Mutating a minibinder against a DUF3261 protein

The target was the DUF3261 domain-containing protein from Parvibaculum sp.

Target sequence: MRRVVVATILMLLTACSNGHLNNENIQMLAPGVALTLPETQPFGENVDAVQLVQARYRDRHQAFQSMIETGGQRFTVLMTVPSGPRIMRVDWGAGSVTARKETIAPANLSPERMLADLMLIYAPSDVLRTAISGGTFVVMDESMRKVLRDGREIVAVTRPGGDSWEGHATLVNFAYDYALDIQSHRIAP

Starting binder sequence: MFTFEELVKLFKHDSKFFKGFFKFVRESDPEILKDKENYKKFLEKNNPELAKEFEKFKKEHLQ

The predicted pose of the binder on its target:
Amino acid sequence: MRRVVVATILMLLTACSNGHLNNENIQMLAPGVALTLPETQPFGENVDAVQLVQARYRDRHQAFQSMIETGGQRFTVLMTVPSGPRIMRVDWGAGSVTARKETIAPANLSPERMLADLMLIYAPSDVLRTAISGGTFVVMDESMRKVLRDGREIVAVTRPGGDSWEGHATLVNFAYDYALDIQSHRIAP
Amino acid sequence: MFTFEELVKLFKHDSKFFKGFFKFVRESDPEILKDKENYKKFLEKNNPELAKEFEKFKKEHLQ
């Protein structure tokens, strides 16, 4: 009984963090480079899609399926293991992001980072220019986007020309050393 | 369980399957659905029309 007093002190420390809602909406792309998630989803209406997502984190490789549905102002992502159960649900809209992550999901799977990466790939360029601070968002052409800081590449995105939700997209984060490959298919209404 | 490619073909064939399957995944209990047999039984019990349409589509289009 005498070596377990630490829990009370830790509870007091966590009680002082009630002002961090804005920090949860701010995703670091690199030291000194941030992306702020807007209050409303920026992808517009009529985005229904199914995706195969392959993530590479240093020496790890993981695959997920995602299903994306818009309804009104709400943007919902359901992530599953390939041909398997849901591991995460994210709802974005009406001024909020809510997430439910199942216990079987990878511990480092972040709903907010996933939304930030989806923004970098799929959001309108004027939204991204406003959302990104500490770096410069650059559109190279209809298939290539970048985030730069001091002339260095922080993030590089390739995406389909035309309908960006139909085809192959890539994202590389050079600062945090990870990459995404996305095979995306738009589902017509 | 459907592969990614099978799902794409099904959803492109008729978007009502996307809406139905999306709802099923959204509302399902992942702990119950870890086993493919439990997945199939749960789908058949809770949305038999969707389950029937999936099997019909597989027979007719996916072999």

All structures and binding outcomes here were predicted from modeled complexes, not measured.

The first mutant was Met1Val/Glu5Asp. Binder Met1, in the N-terminal loop, rested against target Ser83, while Glu5, in the first helix, had no steady partner. Predicted binding was essentially unchanged. Val1 still met Ser83 and Asp5 made no lasting contact, suggesting that both sites tolerated a shorter side chain. The starting design remained the parent sequence, the best design so far.

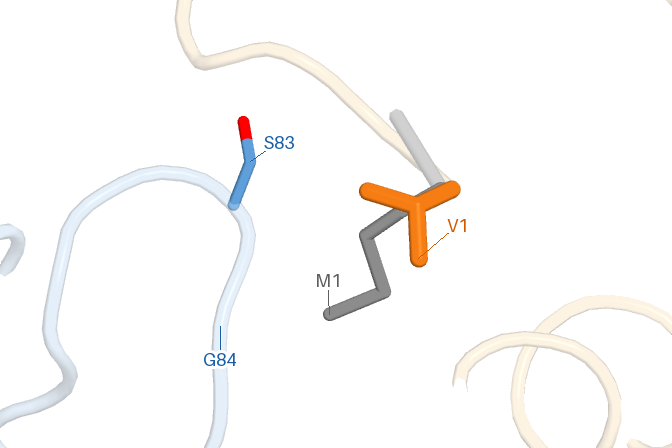
Met1Val beside target Ser83 and Gly84, with the old side chain gray, the new one orange and target residues blue. These views use one predicted model apiece and draw its polar contacts as dashes; the text goes by what most predictions agree on, which may be fewer bonds.

Phe4Met/Arg26Tyr altered two helices. In the first, Phe4 lay against target Val50, Gln51, Leu52, Gln65 and His185. In the second, Arg26 formed a salt bridge with target Glu69 and contacted Leu78, Arg86 and Arg89. The result was a large predicted loss, with no reliable placement of the binder. Removing the ring, the salt bridge or both could have been responsible.

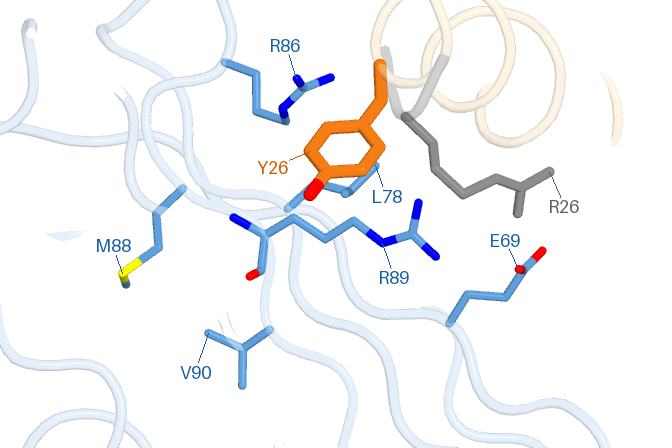
Arg26Tyr overlaid on the parent pose, near target Glu69, Leu78, Arg86 and Arg89.

Phe4Trp/Lys19Glu enlarged that same ring and reversed the charge of Lys19, which paired with target Asp48 and Glu69 from the second helix. A large predicted loss followed, and the binding arrangement became uncertain. A glutamate facing two acidic residues would probably be repelled, although the tryptophan may have contributed.

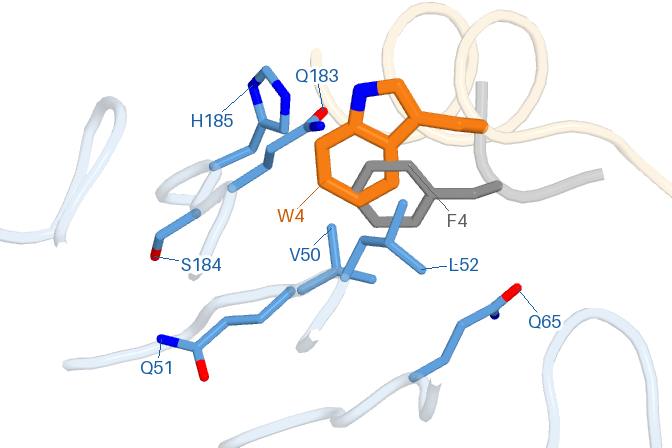
Phe4Trp overlaid on the parent pose, near target Val50, Leu52 and His185.

Next came Phe11Arg/Phe22Tyr. Phe11, in the first helix, touched target Val50, Met67 and Ile187; Phe22, in the second, covered target Met67, Ile68, Glu69, Thr76 and Leu78. The predicted loss was large, and no dependable complex emerged. These largely nonpolar strand surfaces may have been unable to compensate for burying a charge or a hydroxyl.

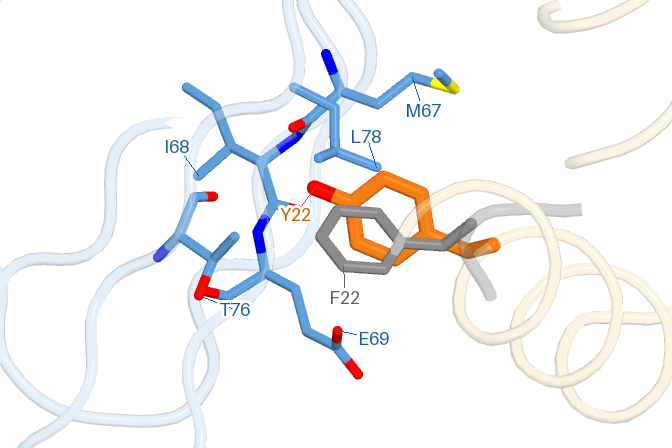
Phe22Tyr with target Met67, Glu69, Thr76 and Leu78.

In Leu33Pro/Lys36Tyr, the original loop leucine only grazed target Pro85, and the third-helix lysine had no regular contact. Predicted binding stayed about level. Neither new residue engaged the target steadily. Elsewhere, contacts appeared around target Glu69 while binder Val25 let go of target Arg86, perhaps an even trade. Neither mutation was kept.

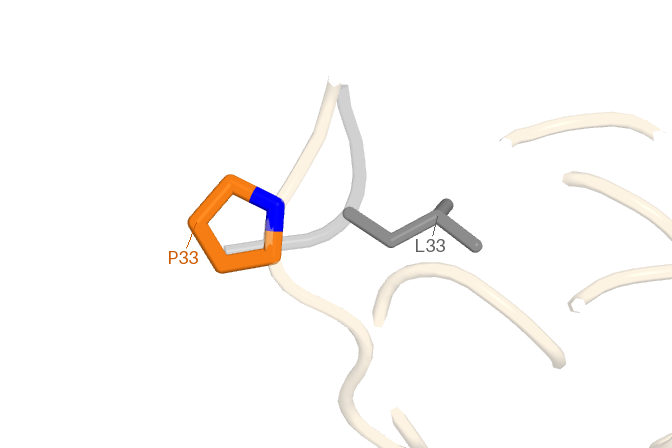
Leu33Pro with the old binder overlaid on the new pose and no target residue close enough to draw.

Val8Ala/Val25Pro replaced two helical valines. Val8 touched target His185, while Val25, late in the second helix, met target Leu78 and Arg86 and hydrogen-bonded to that arginine through its backbone. This pair brought a large predicted loss and left the binder's position unresolved. Proline, which lacks a backbone amide hydrogen, may have disturbed the helix, and alanine offered less surface for packing.

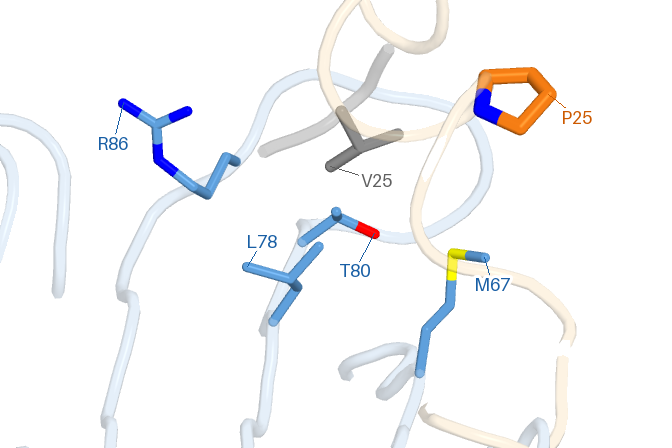
Val25Pro overlaid on the parent pose, near target Met67, Leu78, Thr80 and Arg86.

Phe4Trp/Val25Gly revisited the ring beside target Leu52 and the valine beside target Leu78. There was a predicted loss. Trp4 retained the phenylalanine's partners, whereas Gly25 kept only the backbone bond to target Arg86. Lost packing and glycine's flexibility were plausible causes, though neither mutation was tested alone. Since Trp4 could be accommodated here, Lys19Glu looked more suspect in the earlier, larger loss.

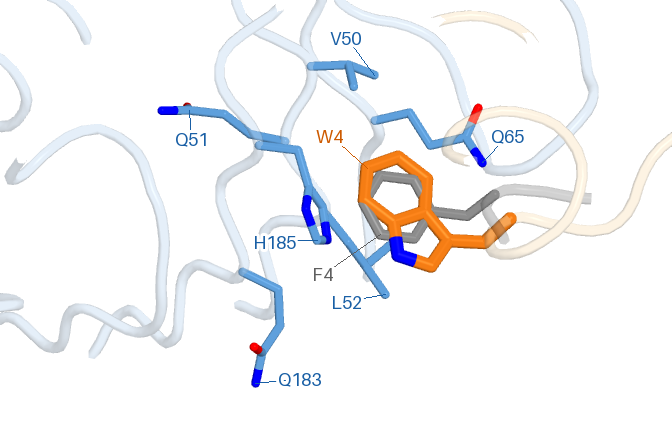
Phe4Trp among target Val50, Gln51, Leu52, Gln65 and His185.

Leu7Phe/Phe18Leu added a ring to the first helix and took one from the second. Leu7 had scarcely reached target Gln65, while Phe18 sat against target Asp48, Met67 and Ile187. The exchange gave a large predicted loss, without a trustworthy docking geometry. Leucine may have underfilled the space at position 18, or the new ring may have crowded its neighbors.

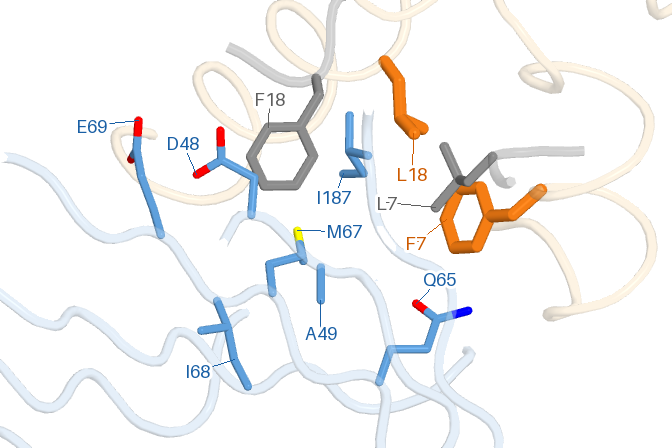
Leu7Phe/Phe18Leu with target Asp48, Gln65, Met67 and Ile187.

Glu27Asp/Ile32Val shortened two side chains. Glu27, ending the second helix, brushed target Arg86, and loop residue Ile32 had no consistent target contact. This produced a predicted gain, and the mutant became the parent sequence. Asp27 only skimmed target Arg86 and Arg89, and Val32 found no steady partner. Binder Lys34 now met target Pro85, but some packing against target Arg86 and Glu102 disappeared. The contacts did not clearly explain the gain.

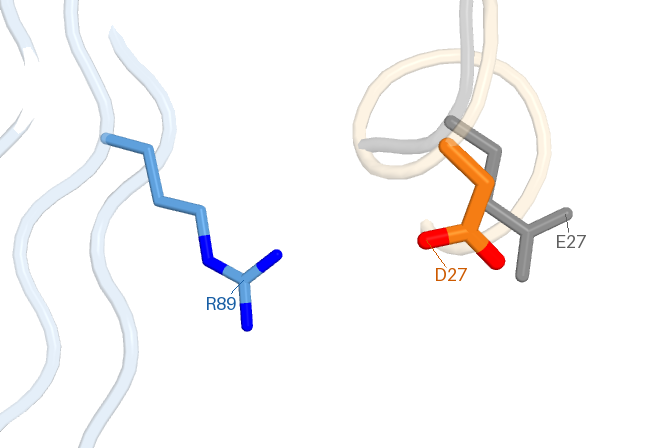
Glu27Asp beside target Arg89.

On this background came Met1Gln/Val25Asp. Met1 lay against target Ser83 and Gly84, and the Val25 side chain against target Met67 and Leu78. The predicted loss was large, and the binder could not be placed with confidence. Stripping water from an aspartate beside those hydrophobic residues was a likely cost, with the glutamine's share unknown.

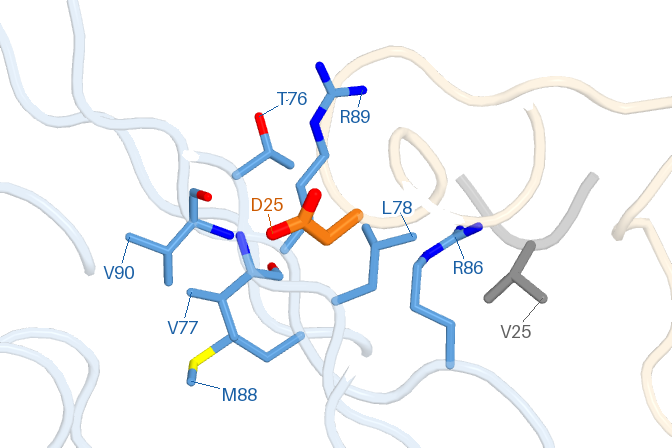
Val25Asp overlaid on the parent pose, near target Leu78, Arg86 and Arg89.

Phe22Trp/Leu33Val changed the ring spanning target Met67 and Leu78, along with the loop leucine, which now leaned on target Pro85 and Arg86. It led to a predicted loss. Trp22 kept most of the old partners but missed target Ile68, Val33 hardly reached Pro85, and binder Lys34 lost its contact there. An oversized ring or a looser loop could have explained it.

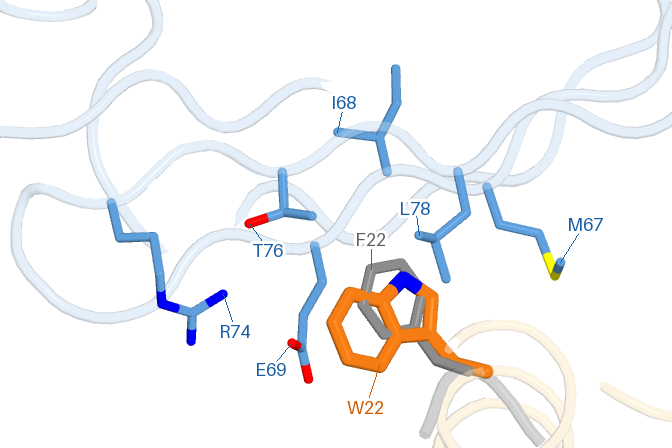
Phe22Trp with target Met67, Ile68, Glu69 and Leu78.

Phe21Glu/Phe22Arg put charges in place of adjacent second-helix rings, both of which touched target Met67. A large predicted loss resulted, with no well-defined complex. The two phenylalanines probably formed a hydrophobic cover over the methionine that charged side chains could not reproduce.

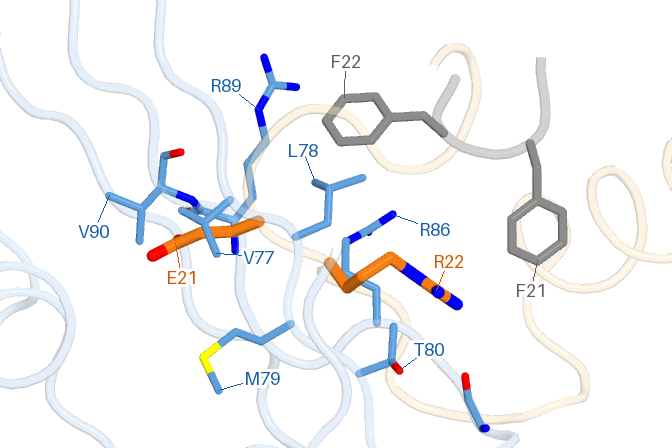
Phe21Glu/Phe22Arg overlaid on the parent pose, near target Leu78, Thr80, Arg86 and Arg89.

Val25Ile/Leu33Pro changed the valine on target Met67 and Leu78 and the leucine on target Pro85 and Arg86. The predicted gain was large, making this the new parent sequence. Ile25 kept the valine's contacts and also packed against target Thr80 and Arg86, while Pro33 lightly touched the target loop from Ser83 to Pro85. Isoleucine's extra carbon probably filled the site better, although proline may also have helped by stiffening the binder's loop.

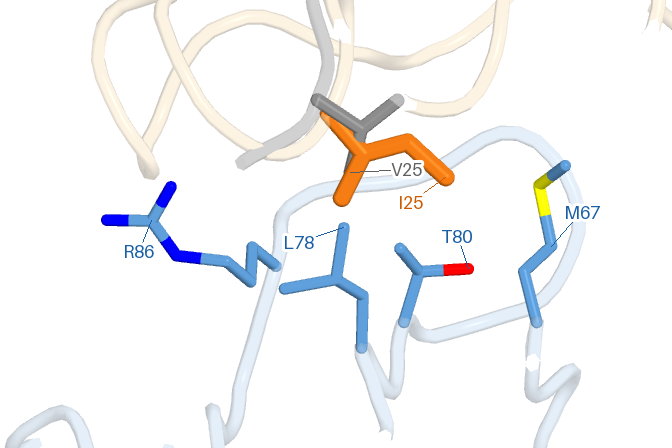
Val25Ile among target Met67, Leu78, Thr80 and Arg86.

Ser15Ala/Phe21Lys fell within the second helix, where Ser15 touched target Pro189 and Phe21 touched target Met67. The mutant showed a large predicted loss and no convincing bound arrangement. As with glutamate earlier, a charge at position 21 may have suited the methionine poorly, but an effect of Ser15Ala could not be excluded.

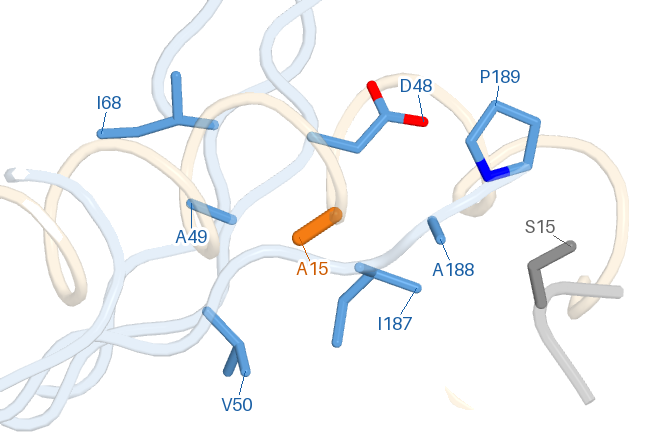
Ser15Ala overlaid on the parent pose, near target Ile187, Ala188 and Pro189.

In Lys12Leu/Phe22Tyr, the first-helix lysine had formed a salt bridge with target Glu166 and lain along His185 and Ile187; Phe22 had covered target Met67, Glu69, Thr76 and Leu78. The outcome was a large predicted loss, with the binder's placement in doubt. Both mutants containing Tyr22 had fared badly, casting suspicion on the hydroxyl, yet removing the salt bridge was also a credible cause.

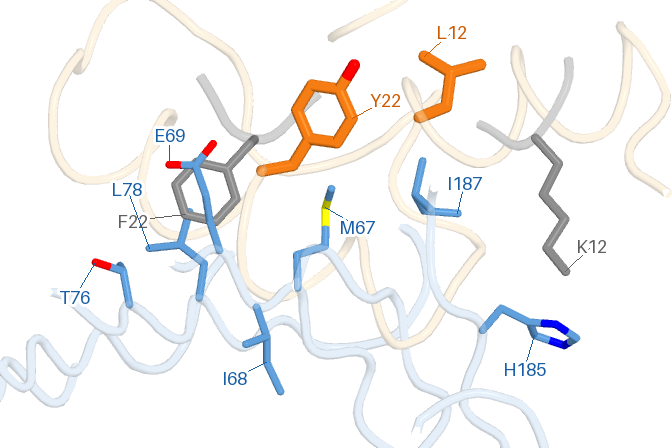
Lys12Leu/Phe22Tyr overlaid on the parent pose, near target Met67, Leu78, His185 and Ile187.

Met1Pro/Phe21Met replaced the residues resting on target Ser83 and Met67, respectively. This caused a large predicted loss. Both new residues kept those partners, but the binder shifted. The backbone bond from binder Phe2 to target Ser83 vanished, as did contacts of binder Phe4 with target Gln183 and binder Lys12 with target Ile187. Proline may have reshaped the terminus, or flexible methionine may have braced the interface less well than a ring.

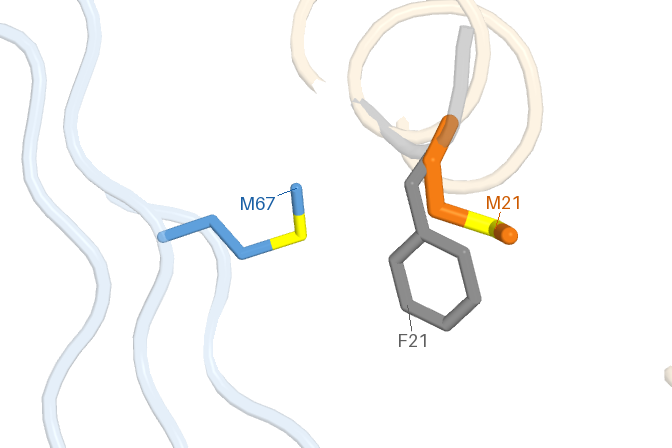
Phe21Met beside target Met67.

Ile25Val/Asp35Glu shortened the side chain touching target Met67, Leu78, Thr80 and Arg86, and lengthened a loop residue that just reached target Ser83. The predicted loss was large. Val25 no longer met Thr80, Glu35 had no stable contact, and binder Met1 left Ser83. With Pro33 still present, this supported a role for isoleucine in the earlier gain, although Asp35Glu prevented a clean attribution.

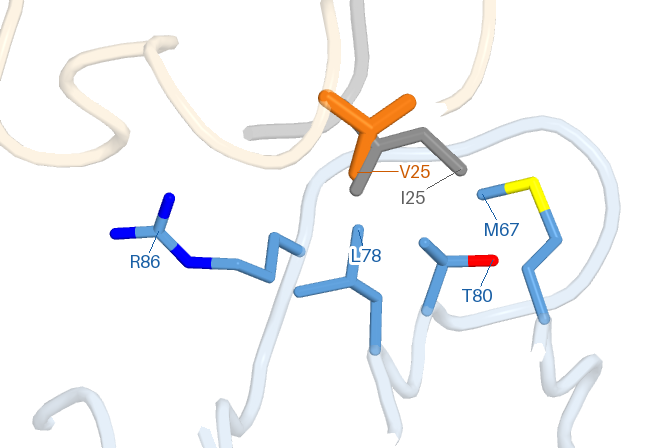
Ile25Val among target Met67, Leu78, Thr80 and Arg86.

The best design overall carried Val25Ile/Glu27Asp/Ile32Val/Leu33Pro, with a large predicted gain over the start and a confidently modeled interface.

Final binder sequence: MFTFEELVKLFKHDSKFFKGFFKFIRDSDPEVPKDKENYKKFLEKNNPELAKEFEKFKKEHLQ

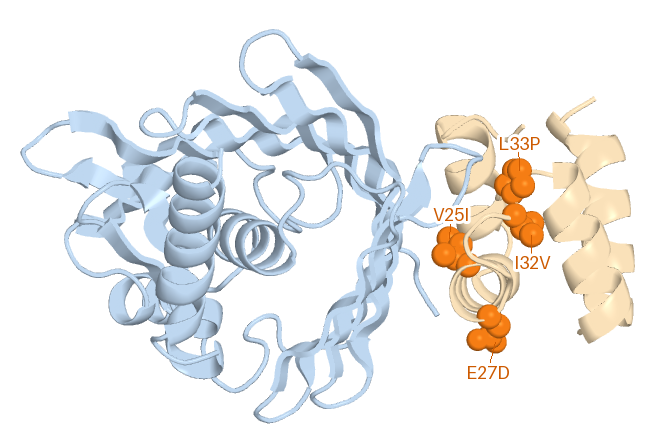
The final complex, with the target pale blue, the binder pale orange and side chains differing from the start as orange spheres.

The predictions favored a hydrophobic helical face laid across the target's strands. Binder Phe11, Phe18, Phe21 and Phe22 gathered around target Met67, and binder Phe4 covered the patch around target Val50, Leu52 and His185. At binder position 25, the evidence pointed to isoleucine, nonpolar and long enough to reach target Thr80. Around this core, the favored design kept positive charges at Lys12, facing target Glu166, and Lys19, facing target Asp48 and Glu69. It also held the target loop from Ser83 to Arg86 through backbone hydrogen bonds from binder Phe2, Ile25, Arg26, Pro30 and Lys34.

Because mutations came in pairs, the individual warnings remained inferences. The predictions argued against putting charges into the hydrophobic face, resizing or hydroxylating its phenylalanines, removing the lysine salt bridges, and placing glycine, proline or aspartate at position 25.